The surface covered by this minibinder is a patchwork of helices, strands and loops, where greasy side chains lie among charged ones. It belongs to ZnuC, the ATP-binding protein of a bacterial zinc importer.

Target: MDDFLIRLEKVTIGYNGKGLIGPLELSIKRNQFWGIVGPNGGGKTTLLKTILGLIPPVRGEVRYGESGSLVFGYVPQSGNFDRLFPLSVAEFVAMGRYCRIPVGVGIERRDWEVVIRYLKKTGILHLRNRPFRSISGGERQRALVARALSGEPDVLILDEPTASVDVRGEAEIMGLLEEIRESRAITVLIVTHFLHTIARFADHVVFIDKDRGAFLTGKKEEVLTDSVLGDVFGLDAIIKSRV

Starting binder: MISELSREEFKILFFKILYEAYFLLSNGGKDVKNFILKYDEKIRELVEPAIIAAKQLVKIEKKKR

Modelled complex:
């Protein structure tokens, strides 16, 4: 019995029919924590969006091997959100609930209870009635994490989730990641340039670099060779990884 | 454009996109790329969460069968 959650079979990722890198093989199982590393522009975001089904593969197949539903939570790479969402912070986070609300049914009290729970867990409950446009970039990033979690996902996909947060916000997000890892209830894919996040949380790693045609997957120790560490994190990372 | 919508106009737009994606996917439609490309690049951050939610809703409805 194959227990994979997500499988890429001979996948070429890309945009508008133009392949960036492939063929790729990848198998992700329940309760795994995957780090995705590589240079900026190396294919990391395209890979995440291909897994999410937002970008079709140029070639090959993405399979979701479960008899049940697969709920994704998605934290996109930070962008300019200050003009898009004329919503309160609570309403923004509530967008994550609509994967759980049948067609024709409105958002209910139990959905708001989940929203409040994740506003609290991300440290922004006090902002719930503020316009989303009025909060800081770090506070917006925490709201994105809360939105992704409010859907109560099977798979949480995070694209640089701490890039726009202050030290306190980073600590809160890292605390959430620790809780998720310890619970083993959610499969996680995270793109980050912070080696300490990969070292602390990841079981498995993907290294992807379209310009070199490189795609390496496996257990963290097998993928994060000195060469990969130097390419992605610089010489300091090689020195620190030996300590 | 979207930055000038009222709260209620935004909700109407979000639910329109959500349910259009749901019906596309429910009826065997596979053209998520062209669905996304219909929208200005500036609103894709609204469209993407709608599509993710729609994909899940379709799977939930199929599981009930």
């Amino acid at each position: 019995m194959d227990d994979f959650l997500i499988r890429l079979e001979k996948v070429t990722i890309g945009y508008n029919g133009k392949g960036l890198i492939g063929p790729l093989e990848l198998s992700i199982k329940r309760n795994q924590f995957w780090g995705i590393v590589g240079p900026n522009g190396g294919g990391k975001t395209t890979l995440l969006k291909t897994i999410l089904g937002l970008i079709p593969p140029v070639r090959g197949e993405v399979r979701y091997g479960e008899s049940g539903s697969l709920v994704f939570g998605y934290v996109p790479q930070s962008g300019n959100f200050d003009r898009l969402f004329p919503l309160s912070v609570a309403e923004f986070v509530a967008m994550g609930r609509y994967c759980r609300i049948p067609v024709g049914v409105g958002i209910e009290r139990r959905d708001w209870e989940v929203v409040i729970r994740y506003l609290k867990k991300t440290g922004i409950l006090h902002l719930r009635n503020r316009p989303f446009r009025s909060i800081s970039g770090g506070e917006r990033q925490r709201a994105l994490v809360a939105r992704a979690l409010s859907g109560e996902p099977d798979v949480l996909i995070l694209d640089e989730p701490t890039a726009s947060v202050d030290v306190r916000g980073e600590a809160e997000i890292m605390g959430l990641l620790e809780e998720i890892r310890e619970s083993r209830a959610i499969t996680v894919l995270i793109v980050t340039h912070f080696l300490h996040t990969i070292a602390r949380f990841a079981d498995h790693v993907v290294f992807i670099d379209k310009d070199r045609g490189a795609f390496l997957t496996g257990k963290k120790e097998e993928v994060l060779t000195d060469s990969v560490l130097g390419d992605v994190f610089g010489l300091d990372a090689i020195i620190k990884s030996r300590v | 454009m979207i930055s000038e919508l009222s709260r209620e106009e935004f909700k109407i737009l979000f639910f329109k996109i959500l349910y259009e994606a749901y019906f596309l996917l429910s009826n065997g439609g596979k053209d998520v790329k062209n669905f996304i490309l219909k929208y200005d690049e500036k609103i894709r951050e609204l469209v993407e969460p709608a599509i993710i939610a729609a994909k899940q809703l379709v799977k939930i409805e199929k599981k009930k069968r």

Every structure and outcome here is a computed prediction, and no binding has been measured. Each candidate carries one replacement in the binder and is compared with the parent sequence, the best design up to that point.

What does P49L do in the binder's third helix, where the proline rests against target M95?

Result: The predicted effect is strongly positive, and P49L enters the parent sequence. Leucine keeps M95 and reaches target R147, which also forms a salt bridge with binder E45. Leucine probably fills the space better while restoring the backbone hydrogen bond that proline denies a helix.

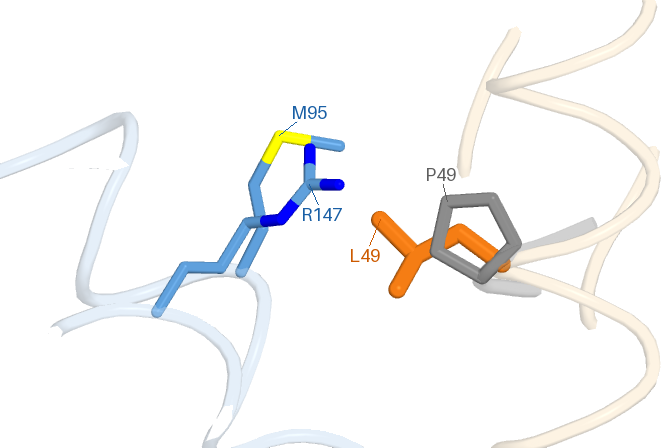
P49L beside target M95 and R147, with the old side chain gray, the new one orange and target residues blue. The close-ups each come from a single predicted structure, whose polar contacts are dashed; the discussion ignores those that don't recur across predictions.

Binder S3, in the opening loop, only grazes target L84. What follows from S3G?

Result: Predicted affinity is essentially unchanged, so serine stays. The glycine backbone hydrogen bonds to target R133, perhaps too small a gain to matter in a flexible tail.

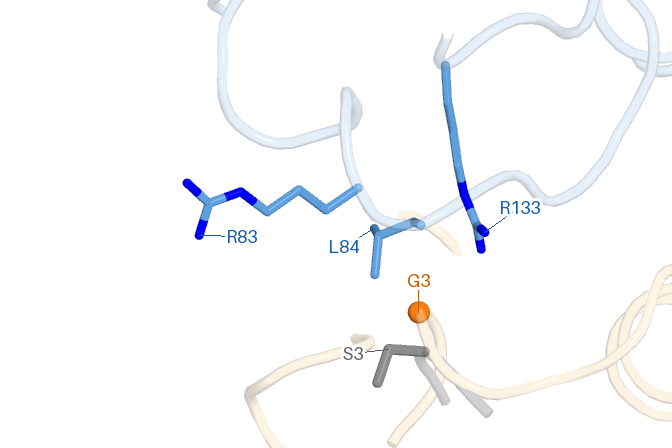
S3G with target R83, L84 and R133.

In the second helix, binder K33 hydrogen bonds to target N16. How does K33T fare?

Result: It scores level with the parent sequence and is set aside. Threonine only brushes target N16 and P56, while binder D31 settles against P56. The lysine's bond appears dispensable.

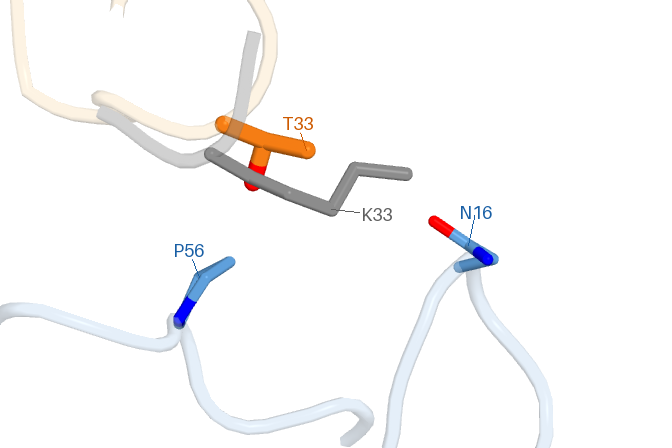
K33T near target N16 and P56.

What about A53P, where the binder's third helix places an alanine against target C99?

Result: This is a poorer predicted binder, and alanine remains. Proline still touches C99, but binder K33 loses its bond to target N16, and binder E45 leaves target P76. The likely cause is that proline distorts the helix and shifts contacts farther away.

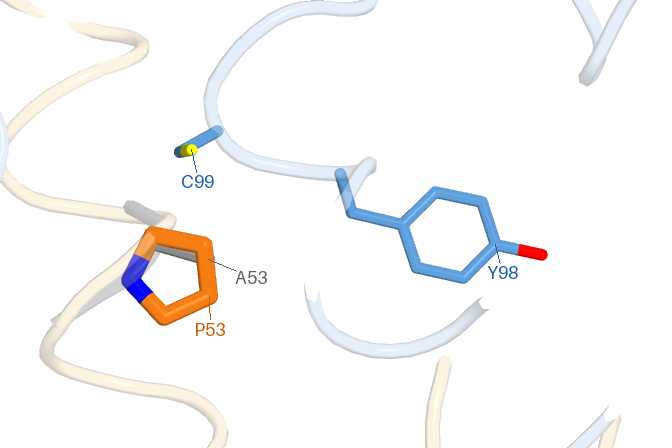
A53P with target Y98 and C99.

R7, in the binder's first helix, lies against target E91 and forms a salt bridge with it. What happens with R7Y?

Result: Predicted affinity is lower, so arginine is retained. Tyrosine packs against target L87 and E91, but the salt bridge is gone, as is the one from binder K11 to E91. Added packing apparently cannot repay the loss of charge pairing.

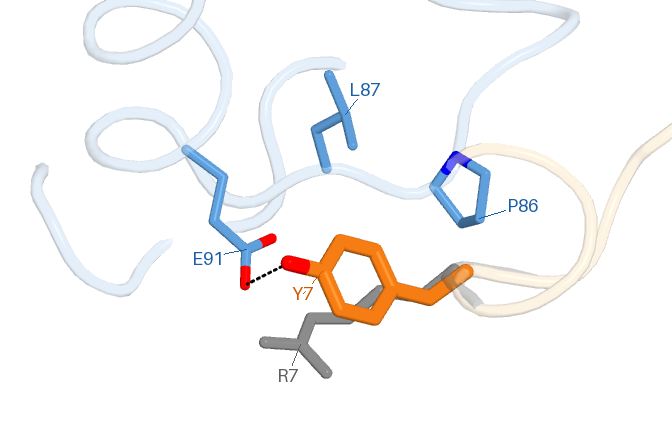
R7Y among target P86, L87 and E91.

Binder F10 nestles among target F85, P86, L87 and M95. What difference does F10Y make by adding a hydroxyl?

Result: The candidate scores below the parent sequence and is dropped. The ring gains target L84 but loses M95, and binder R7 shifts its packing from target E91 to L87. A polar hydroxyl plausibly fits badly in this greasy patch and displaces the ring.

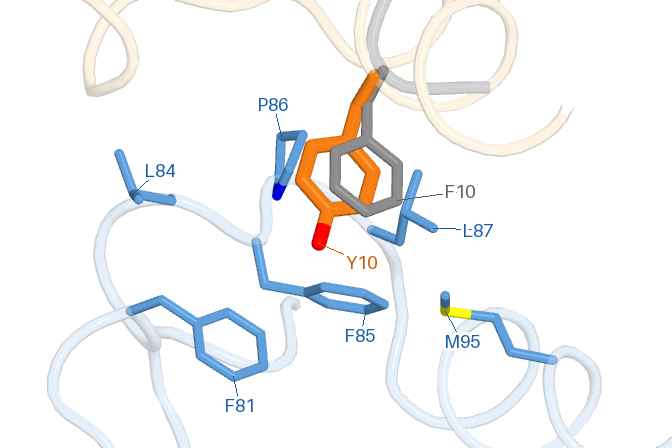
F10Y with target F81, L84, F85, P86, L87 and M95.

What comes of E41Y, at a binder loop position with no lasting contact with the target?

Result: The predicted effect is neutral, and glutamate stays. Tyrosine finds no steady partner either, presumably because the target is out of reach.

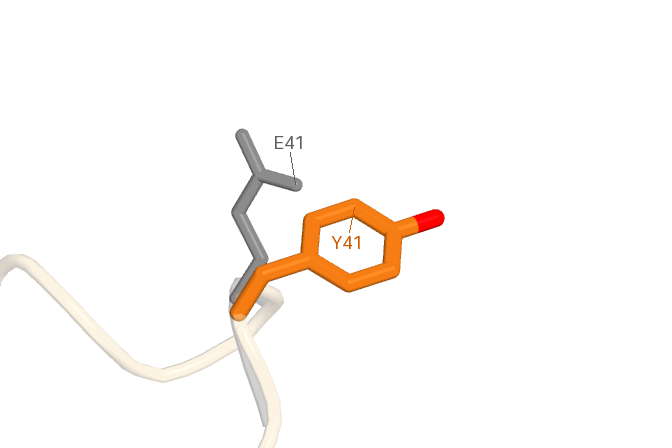
E41Y, with no target residue close enough to be drawn.

Q56, in the binder's third helix, leans on target V71 and C99. How does the shorter amide of Q56N compare?

Result: Predicted affinity is higher, and Q56N joins the parent sequence. Asparagine keeps both contacts and hydrogen bonds to the backbone of target F72. Nearby, binder L57 meets target C99, binder I60 meets target V71, and binder K59 bonds to the backbone of target L70. The shorter side chain seems to seat this end of the helix against the target's strand, outweighing the loss of binder E45's salt bridge and binder A53's packing.

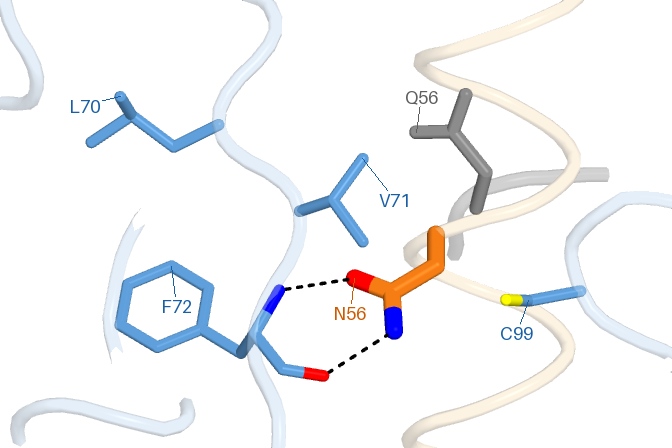
Q56N with target L70, V71, F72 and C99.

Near the end of that helix, binder K62 has no steady partner on the target. Does K62R change the picture?

Result: The two sequences score alike, and lysine is kept. Arginine also makes no lasting contact, so one exposed positive charge probably serves as well as another.

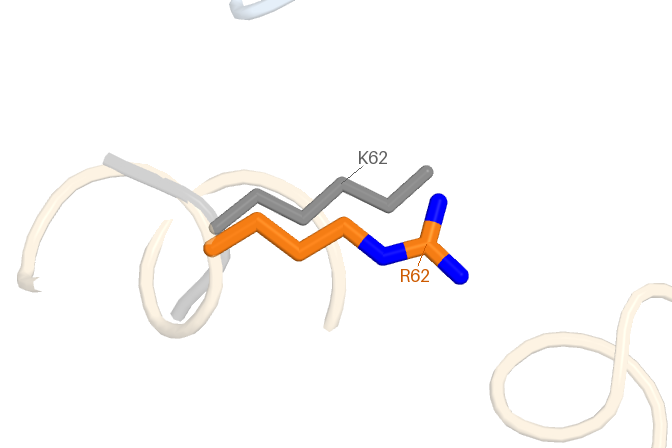
K62R, with no target residue near enough to show.

Binder A53 now makes only glancing contact with target C99. What does A53L do?

Result: It gives a better predicted binder and is carried forward. Leucine packs against target G96 and C99, probably filling room left by glycine's lack of a side chain. Unlike the proline tried here, it adds bulk while suiting a helical backbone.

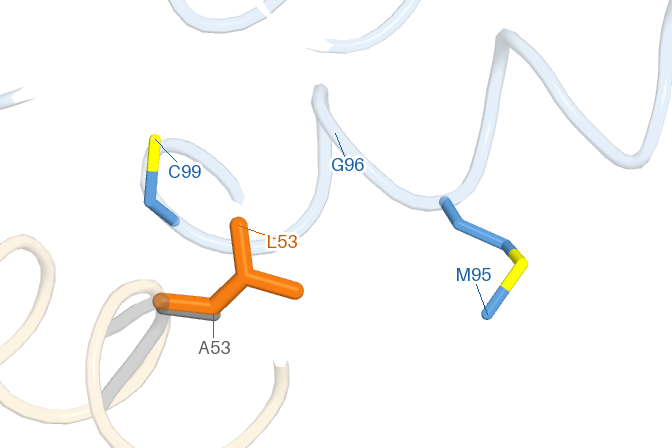
A53L beside target M95, G96 and C99.

How does the design respond to E61I, where the binder's glutamate skims target P102 and V103?

Result: Predicted affinity holds steady, and the replacement is not adopted. Isoleucine makes no stable contact, suggesting that this position lies too far out to use a hydrophobic group.

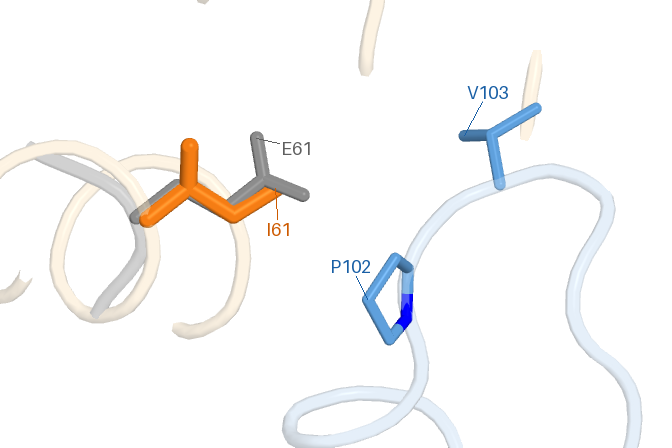
E61I near target P102 and V103.

Binder K63 rests on target S69. What is the effect of K63V?

Result: The candidate is neither a better nor a poorer predicted binder, so lysine stays. Valine hardly reaches S69, which implies that this rim contact contributes little.

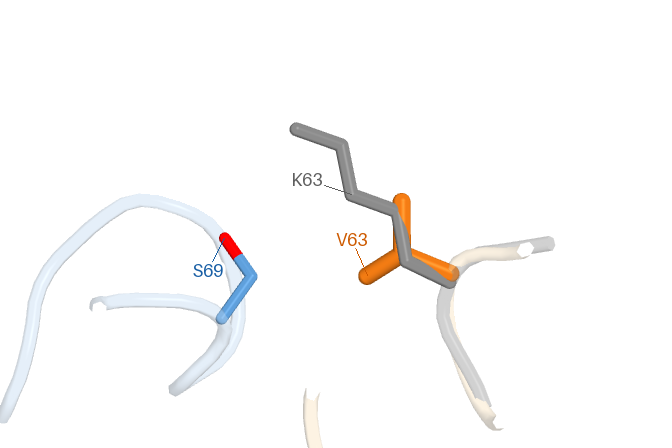
K63V next to target S69.

I51, in the binder's third helix, sits against target L54. What happens when I51V removes a carbon?

Result: It scores about the same, and isoleucine remains. Valine still touches L54, and binder I36 now does too, possibly making up for the smaller side chain.

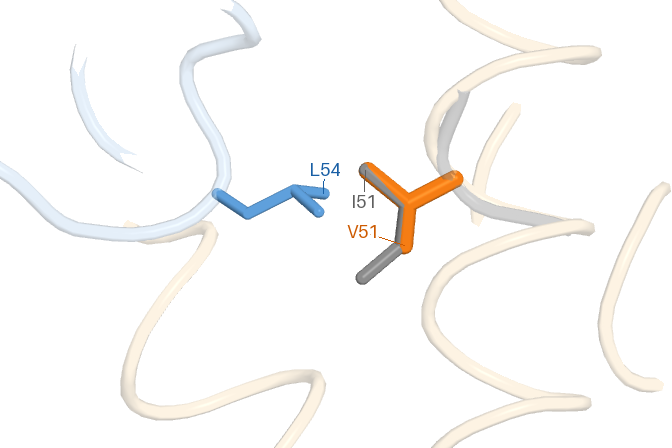
I51V against target L54.

In the binder's opening loop, I2 touches target L84. Where does I2L lead?

Result: The predicted effect is negligible, leaving the parent sequence as it is. Leucine lies against target F85 instead, apparently trading one greasy contact for an equivalent one.

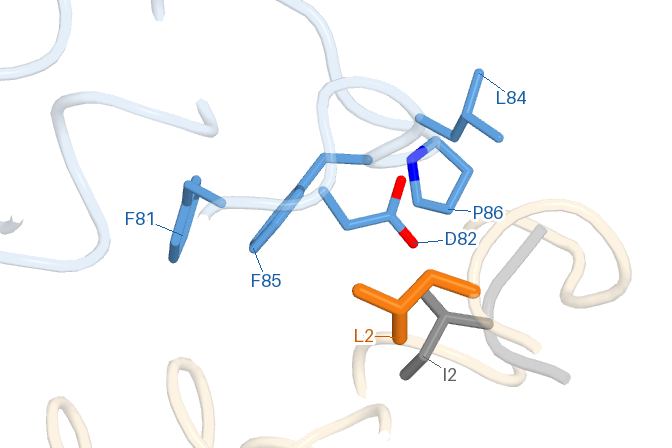
I2L with target F81, D82, L84, F85 and P86.

Binder K59 packs against target S69 and hydrogen bonds to the backbone of target L70. How does K59I compare?

Result: Predicted affinity barely moves, and lysine is retained. Isoleucine keeps S69 but cannot make the bond, while binder I60 gains target C99. Either the bond is worth little or the new packing offsets it.

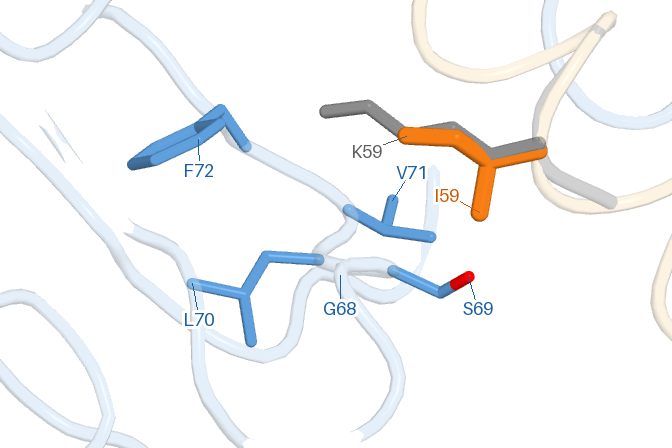
K59I along target G68, S69, L70, V71 and F72.

What does L57I bring, where the binder's leucine presses on target C99?

Result: It scores on a par with the parent sequence and is passed over. Isoleucine holds the same contact, so the branching of the side chain seems unimportant here.

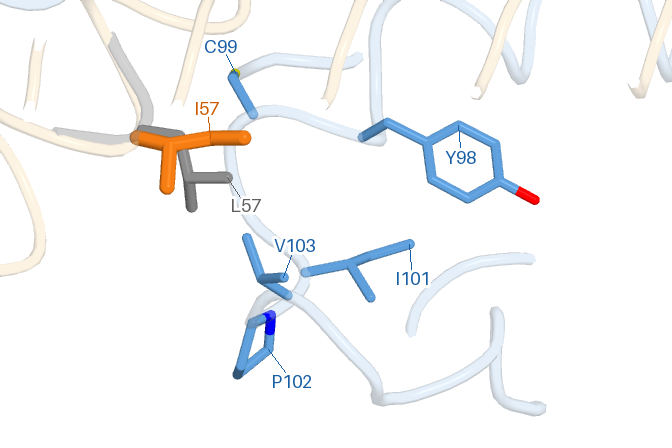
L57I with target Y98, C99, I101, P102 and V103.

Y19, in the binder's first helix, covers target V103. What follows from Y19L?

Result: The predicted effect is again neutral, and tyrosine stays. Leucine scarcely touches V103, though binder L18 picks up target Y98, which may compensate.

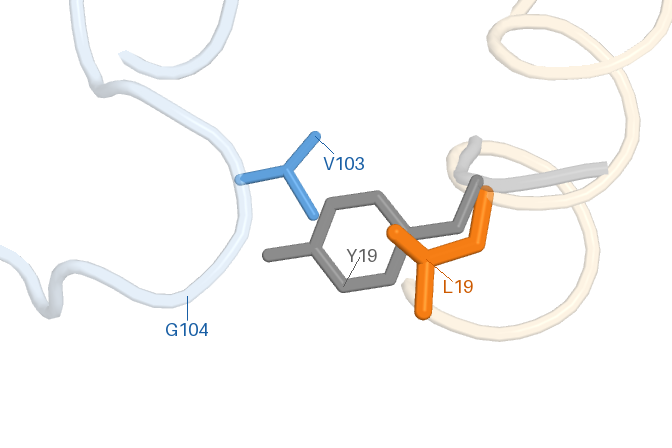
Y19L near target V103 and G104.

The best design overall is P49L/Q56N/A53L. It scores far above the starting binder, and its interface is predicted with confidence.

Final binder: MISELSREEFKILFFKILYEAYFLLSNGGKDVKNFILKYDEKIRELVELAIILAKNLVKIEKKKR

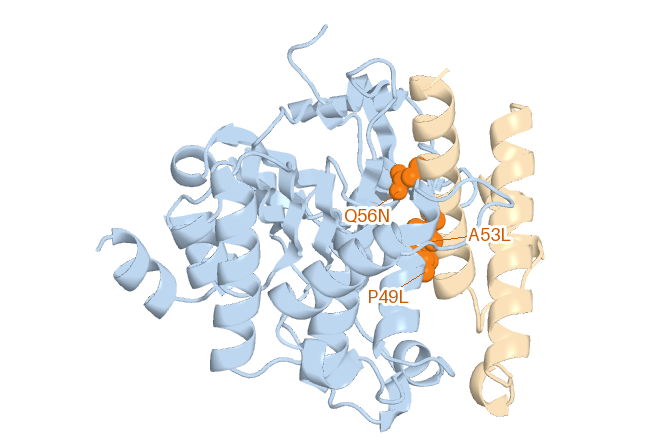
The final complex, with the target pale blue, the binder pale orange and the side chains that differ from the start as orange spheres.

What, then, does this target want? The predictions favor an unbroken third helix in the binder, with leucine at 49 against target R147, leucine at 53 over target G96 and C99, and a short amide at 56 bonding to the backbone of target F72. On the first helix, they favor phenylalanine at 10 in the patch of target F85, P86, L87 and M95, and positive charge facing target E91, supplied by binder R7 and K11.

Other modelled contacts persist but were never varied, including binder I52 against target L52, L54 and Y74, and the salt bridge from binder E48 to target K49. Binder positions 51 and 57 accept a similar aliphatic side chain, while the replacements tried at 2, 3, 19, 33, 41, 59 and 61 to 63 make little predicted difference. The predictions argue against proline at 49 or 53, a hydroxyl on the ring at 10, and trading the charge at 7 for an aromatic ring.